User: A methionine sits between a phenylalanine and an alanine on a helix of my target, the ribosomal protein uS5-alanine N-acetyltransferase from Pseudomonas.

The target is: MSILTLEAERVRLIIPTERDVVRRRRFELENREHLRIWEPLREETFYTPETVRQRIRLNLQDFMAGASCCFSIVDKRTEAIIGCCNFSNIIRGSFLACHLGYSIAESHQGKGFMFEAARTGIDYMFTQRRLHRIMANYIPHNERSARLLKRLGFEREGYARAYLKINGVWEDHVLNALINPASSV

The starting minibinder, 66 residues long, is: KKIKDMTLEEKLKEFTKLAEELFRNKNDSGTRVDVFDLFEKYVEDVSDEEYDKILEVMYKVYKKYQ

A model of the two together, with the target as the first chain:
């Protein structure tokens, strides 16, 4: 059982608990090479069961505090974790916004799973968390991210030089945002 | 006395009571951390089924006081 589950057609989004350590770790290990070029450099300890458990505990604490909604994507056919869809840095008041980060298993690329998951999570953040805007950024040559964000309705807002250190290198990012159509009222 | 000596039903009732008292006293971000810390003590060395039931109760308390 999960404390929050968002149902979509082929996937569900969950907030991981200690029960999910094994399948979360499996996703991370199986996809570490595929995702390496898009992520901060990871030490070997990042992938230990103990470290995965600690990250799950921290993310659960942040979720309960309203600071984040870091979803894992579950394939309904296999019950495997196949990705993440993380809404982080939730700040309310005059900001009412957060950041979206995501990843998908190599085996599930190009099949609409990431779009389905992201659309579901965005709808939750706008309707249930009542945020005004969601920001998402990508490395300029990440064509999959560019196409995904455009399809989700994100609009480009800018370009940030040396925005994040990805795989040991400070990478520029294209900056994008999506505005909640309901919150303009 | 000790949480480990409580039945599940006792843990659910006592956790809910204490968590709600914390929120009624002061409903801020520090209290949310304190309630999560309390949860961690109640799920120390419990079965997966008990963990899920206590987690569900904590989530209900958070929603009540959000």
């Amino acid at each position: 059982m999960s404390i929050l589950t968002l149902e979509a057609e082929r996937v569900r989004l969950i907030i991981p608990t200690e029960r999910d350590v094994v399948r979360r770790r499996r996703f991370e290990l199986e996809n570490r090479e595929h995702l390496r070029i898009w992520e901060p450099l990871r030490e070997e300890t990042f992938y230990t069961p103990e470290t995965v458990r600690q990250r799950i505990r921290l993310n659960l604490q942040d979720f309960m505090a309203g600071a984040s909604c870091c979803f894992s994507i579950v394939d309904k056919r296999t019950e495997a974790i196949i990705g993440c869809c993380n809404f982080s840095n939730i700040i309310r008041g005059s900001f009412l916004a957060c950041h979206l980060g995501y990843s998908i298993a190599e085996s599930h690329q190009g099949k609409g799973f990431m779009f389905e998951a992201a659309r579901t999570g965005i709808d939750y953040m706008f309707t249930q968390r009542r945020l005004h805007r969601i920001m998402a950024n990508y490395i300029p040559h990440n064509e999959r991210s560019a196409r995904l964000l455009k399809r989700l309705g994100f609009e480009r807002e800018g370009y940030a030089r040396a925005y994040l250190k990805i795989n040991g290198v400070w990478e520029d990012h294209v900056l994008n945002a999506l505005i909640n159509p309901a919150s303009s009222v | 006395k000790k949480i480990k000596d409580m039945t599940l039903e006792e843990k659910l009732k006592e956790f809910t009571k204490l968590a709600e008292e914390l929120f009624r006293n002061k409903n801020d971000s520090g209290t949310r951390v304190d309630v999560f810390d309390l949860f961690e003590k109640y799920v120390e060395d419990v079965s997966d089924e008990e963990y899920d039931k206590i987690l569900e109760v904590m989530y209900k308390v958070y929603k009540k006081y959000q």

What do the answers about its replacements rest on?

Expert: Every structure and binding outcome here is computed, with outcomes judged from predicted interfaces and nothing measured.

User: What does D48Q+Y62F do to the starting design?

Expert: Predicted binding is reduced. These replacements remove a charge and a hydroxyl from binder helix 3, but neither design docks convincingly, so contacts cannot explain the difference. The start remains the current lead.

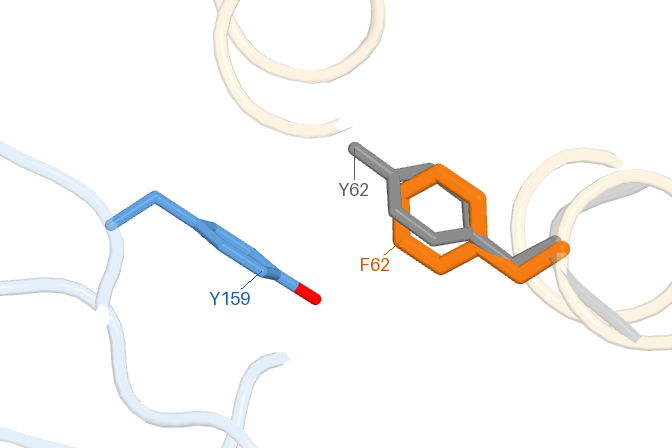
Y62F near target Tyr159, with the old binder overlaid on the new pose, the old side chain gray, the new one orange and target residues blue. The close-ups each come from a single predicted structure, whose polar contacts are dashed; some don't hold up in repeat predictions, and the text doesn't count them.

User: And Y51L+Q66R?

Expert: This pair improves predicted binding and becomes the current lead. A credible pose appears, with Leu51 on binder helix 3 grazing target Thr17 and Arg19. Arg66, at the binder's tail, has no consistent partner. Neither replacement can be credited separately.

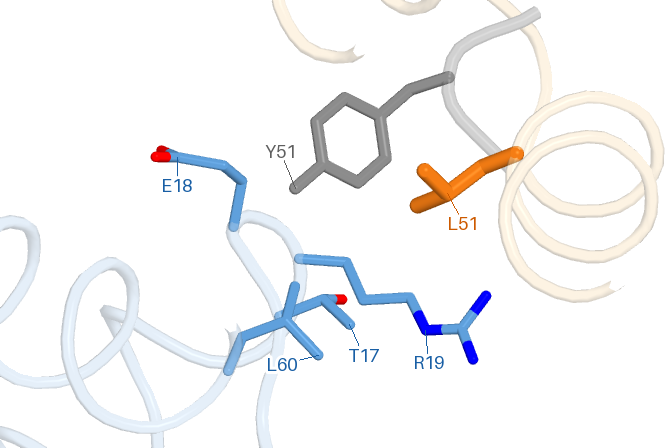
Y51L with target Thr17, Glu18, Arg19 and Leu60.

User: What about V33T+L51Y+M58A?

Expert: Predicted binding is improved, and all three carry forward. On binder helix 2, Val33 only brushes target Gln61, whereas threonine, similar in shape but bearing a hydroxyl, hydrogen-bonds to it. The restored Tyr51 rests against target Thr17 more fully than leucine does.

Binder Met58 lies against target Met64, which Ala58 scarcely reaches, but binder Phe36 and Leu55 now pack there. The smaller residue may make room for them, though this step cannot separate the three effects.

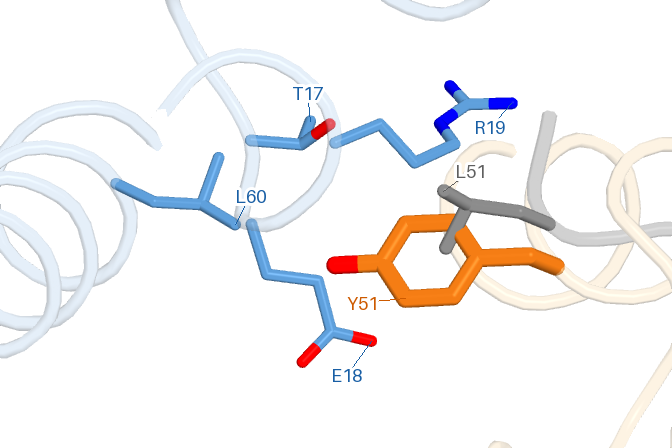
L51Y with target Thr17, Glu18, Arg19 and Leu60.

User: How does E56I+R66N fare?

Expert: It reduces predicted binding, so the current lead stays. In that lead, binder Arg66 hydrogen-bonds to the backbone of target Met64 and lies against Gly66, despite the target's positive Arg129 nearby. The shorter Asn66 keeps neither contact. Ile56 on binder helix 3 adds a faint touch on target Ile3 where glutamate has none, probably too little to compensate.

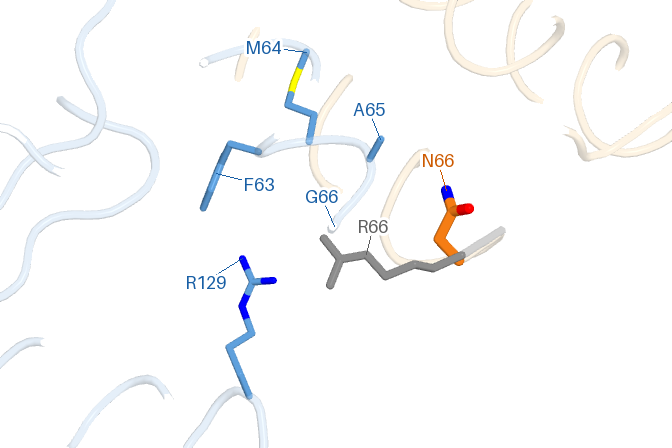
R66N with target Phe63, Met64, Ala65, Gly66 and Arg129.

User: What happens with E40L?

Expert: Predicted binding is improved, giving a new current lead. Glu40 on binder helix 2 both packs against target Arg57 and forms a salt bridge with it. Leucine keeps only the packing, and binder Asp37 loses its bridge to that arginine too. Meanwhile binder Arg66 gains a hydrogen bond to the backbone of target Phe63.

Arginine has a long hydrocarbon stem, and covering it may be worth more than exposed salt bridges that compete with water.

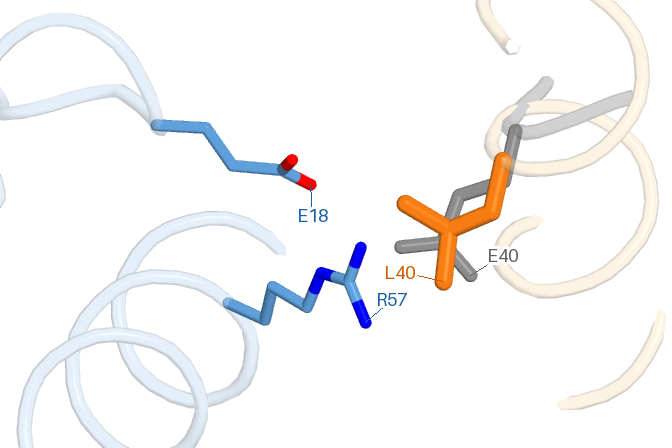
E40L with target Glu18 and Arg57.

User: And R32L+L40I+Y62D?

Expert: Predicted binding is sharply reduced, with no reliable pose left, and the set is dropped. In the current lead, binder Arg32 lies on target Ala65, Leu40 on target Arg57, and Tyr62 on target Met64 and Ala65. Putting a charged aspartate against that nonpolar pair is a plausible cause, but the other two replacements may contribute.

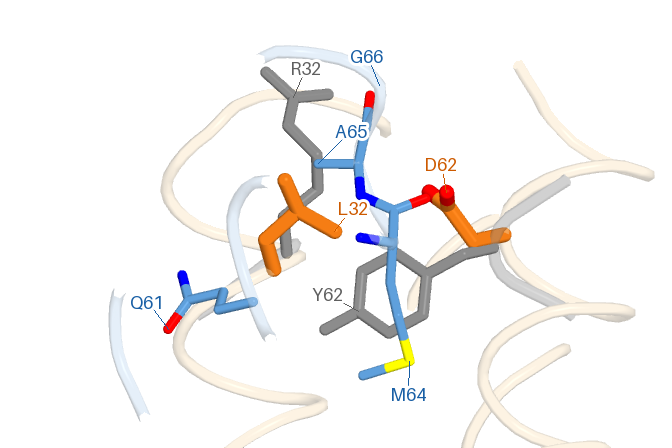
R32L and Y62D overlaid on the earlier design's pose, with target Gln61, Met64, Ala65 and Gly66.

User: What does A58Q do?

Expert: It greatly reduces predicted binding, and Ala58 stays. The alanine, on binder helix 3, only just meets target Met64, yet with glutamine the model cannot place the binder confidently. Methionine at this position allows a pose in an earlier design, so length alone is an incomplete explanation. A polar amide probably fits poorly in these close, greasy surroundings.

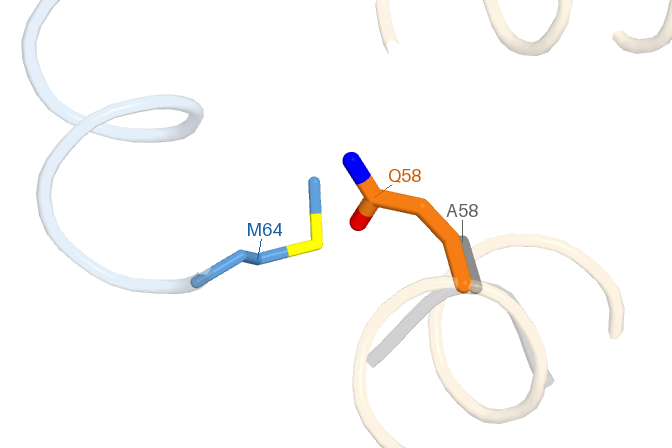
A58Q overlaid on the earlier design's pose, with target Met64.

User: How about S29K+R32Q?

Expert: With these two replacements on binder helix 2, predicted binding is improved, and both join the current lead. Gln32 sits against target Ala65 just as arginine does, and neither Ser29 nor Lys29 holds a target contact. The contacts leave this gain unexplained.

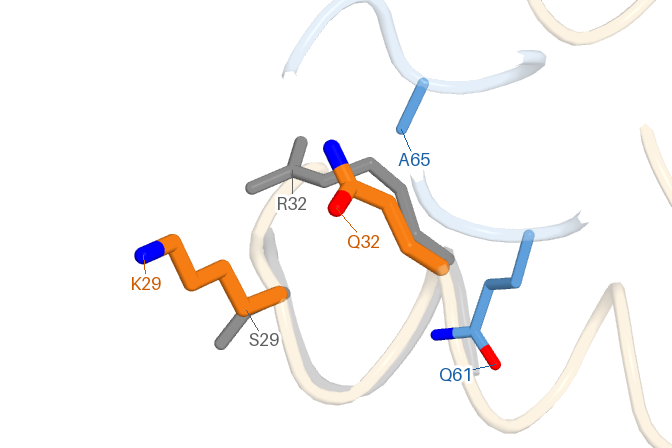
R32Q and S29K with target Gln61 and Ala65.

User: And R24E+Y62F?

Expert: Predicted binding is essentially unchanged, so the current lead stands. Position 24 on binder helix 1 engages the target with neither charge. Phe62 covers target Met64 and Ala65 as tyrosine does, suggesting that the ring supplies the contact.

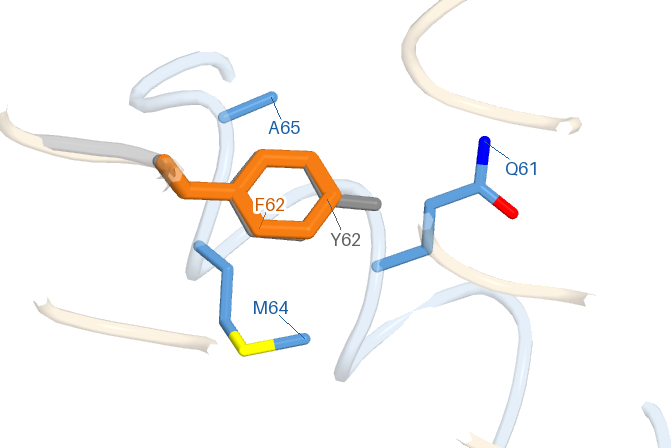
Y62F with target Gln61, Met64 and Ala65.

User: What comes of Y62F+Y65F?

Expert: The pair leaves predicted binding about the same and is not kept. Binder Phe62 preserves the packing on target Met64 and Ala65. Position 65, further along binder helix 3, has no lasting target contact with or without its hydroxyl.

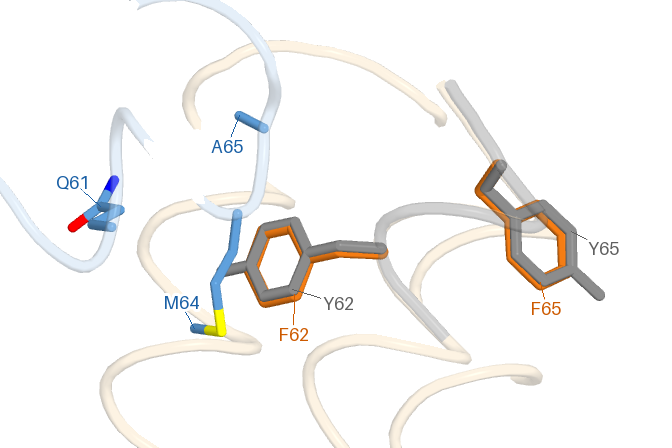
Y62F and Y65F with target Gln61, Met64 and Ala65.

User: What about F36M+Y51S+Y62K?

Expert: Predicted binding is heavily reduced, and the current lead is retained. Three binder rings go at once: Phe36, which spans target Arg57, Leu60, Gln61 and Met64; Tyr51, on target Thr17; and Tyr62, on target Met64 and Ala65. No dependable pose survives. Flexible or small side chains probably cannot replace those broad surfaces, though each one's share is unknown.

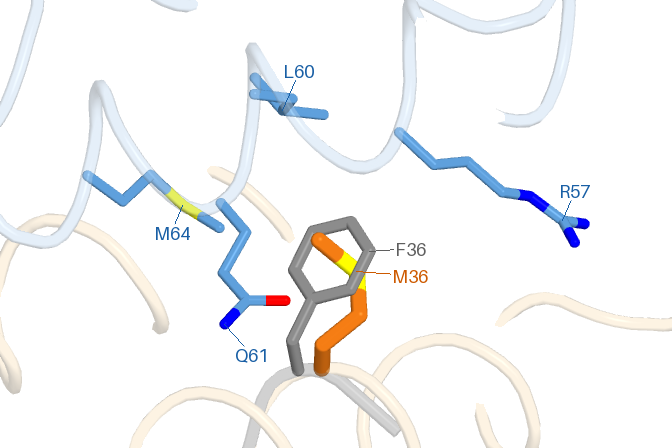
F36M overlaid on the earlier design's pose, with target Arg57, Leu60, Gln61 and Met64.

User: And Y59V+Y62V?

Expert: Here predicted binding is much reduced and the pose becomes uncertain, so both tyrosines stay. Binder Tyr59 reaches target Ile3, Phe63 and Met64, while Tyr62 covers Met64 and Ala65. Valine is nonpolar but short, and its branching is less suited to a helix, so the pair likely loses reach and perhaps helix stability.

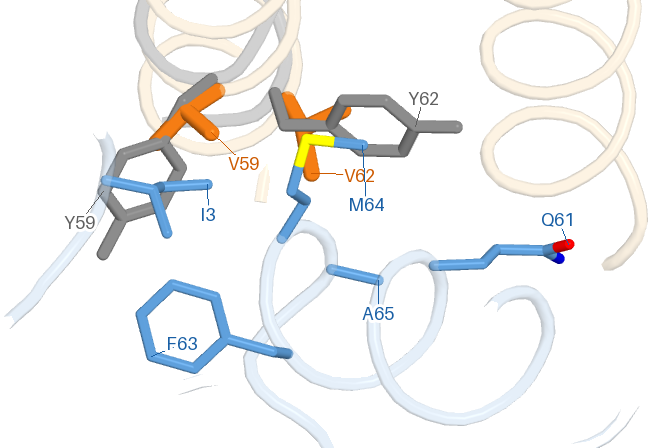
Y59V and Y62V overlaid on the earlier design's pose, with target Ile3, Gln61, Phe63, Met64 and Ala65.

User: What does Y62F do alone?

Expert: Predicted binding is effectively unchanged, and the current lead keeps tyrosine. Either ring lies on target Met64 and Ala65, although binder Leu55 loses its Met64 contact in the variant. This step isolates the hydroxyl, which appears dispensable.

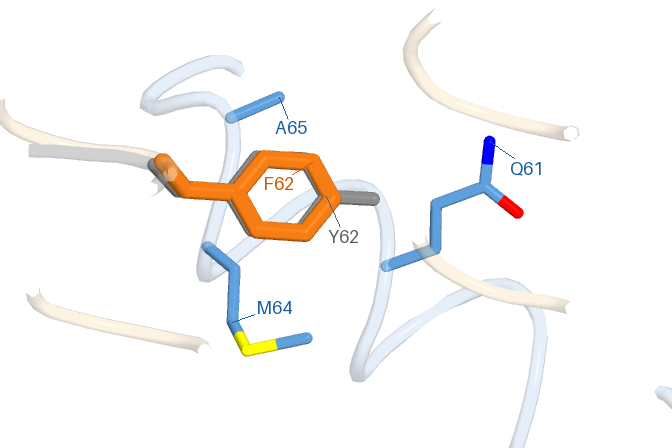
Y62F with target Gln61, Met64 and Ala65.

User: And D5K?

Expert: It leaves predicted binding virtually unchanged and is not adopted. Position 5 lies in a binder loop away from the target, so neither charge has a partner across the interface.

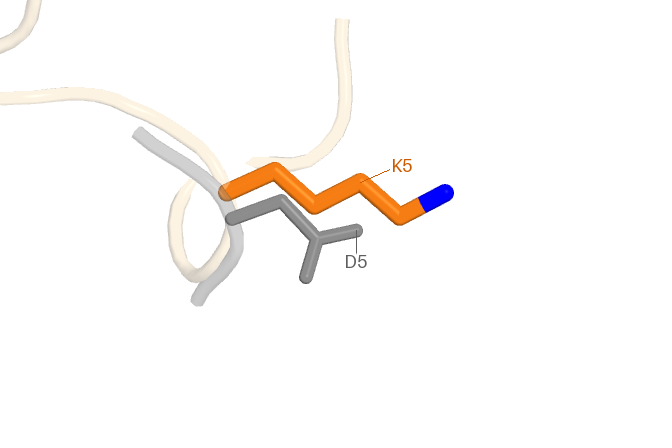
D5K, with no target residue near enough to draw.

User: How does K1S+E20I+Y62F compare?

Expert: Predicted binding is about level with the current lead, which stays. Binder positions 1, at the chain's start, and 20, on helix 1, hold no target contacts before or after, and Phe62 keeps its usual ones. Binder Tyr51 gains packing and a hydrogen bond with target Glu18, while binder Gln32 and Leu55 let go of target Ala65 and Met64, respectively. These shifts may cancel out.

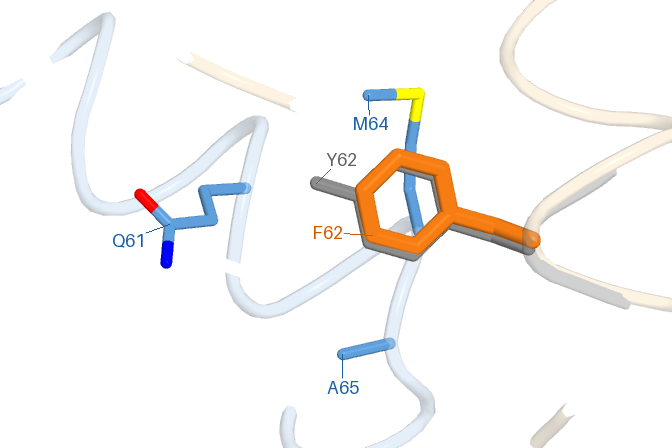
Y62F with target Gln61, Met64 and Ala65.

User: What about D5K+E49D+Y62F?

Expert: Predicted binding is practically unchanged, and none is carried forward. Binder position 49 on helix 3 has no stable target contact with either acid, nor does Lys5. Phe62 again rests on target Met64 and Ala65.

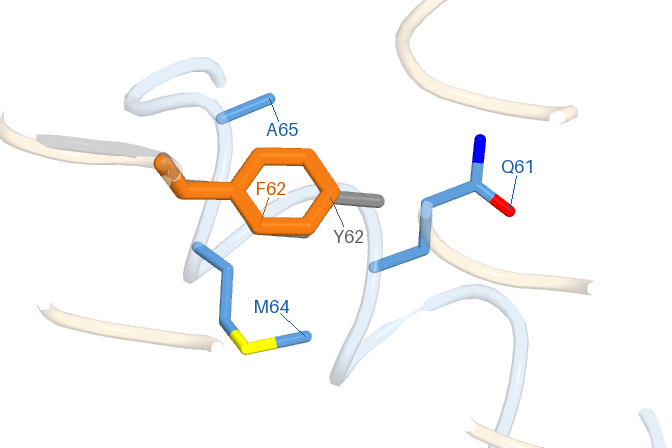
Y62F with target Gln61, Met64 and Ala65.

User: Which design is best overall?

Expert: The one carrying S29K+R32Q+V33T+E40L+M58A+Q66R. Its predicted binding is greatly improved over the start, and its interface is modelled with confidence.

Its sequence is: KKIKDMTLEEKLKEFTKLAEELFRNKNDKGTQTDVFDLFLKYVEDVSDEEYDKILEVAYKVYKKYR

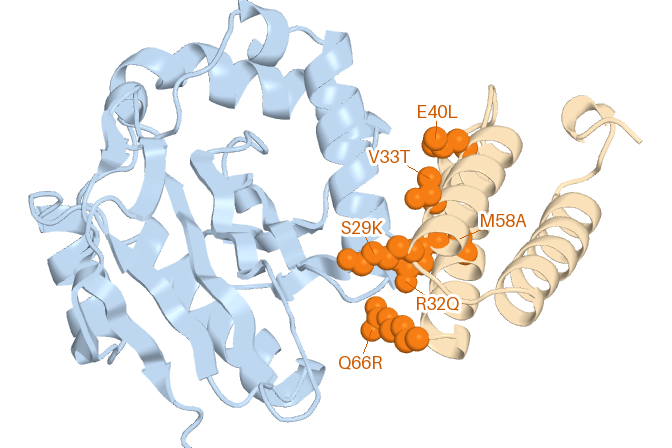
The whole final complex, with the target pale blue, the binder pale orange and side chains that differ from the start as orange spheres.

User: So what does this target want from a binder?

Expert: The predictions favor nonpolar cover around target Met64, supplied by binder helices 2 and 3 through Phe36, Leu55, Tyr59 and a ring at 62, either tyrosine or phenylalanine. Leu55 and Tyr59 also reach target Ile3. Alanine suits binder position 58, and leucine at 40 is preferred to glutamate against target Arg57.

Around that core, the favored design pairs binder Thr33 with target Gln61 by a hydrogen bond and binder Asp52 with target Arg19 by a salt bridge. Binder Tyr51, Gln32 and Arg66 rest on target Thr17, Ala65 and Gly66, respectively, though most of these are never tested singly.

The predictions argue against glutamine at binder position 58 and, from combined replacements, against shortening Arg66 or trading the interface rings for small, flexible or charged side chains. Charge changes away from the interface, as at binder positions 5 and 24, offer no predicted benefit.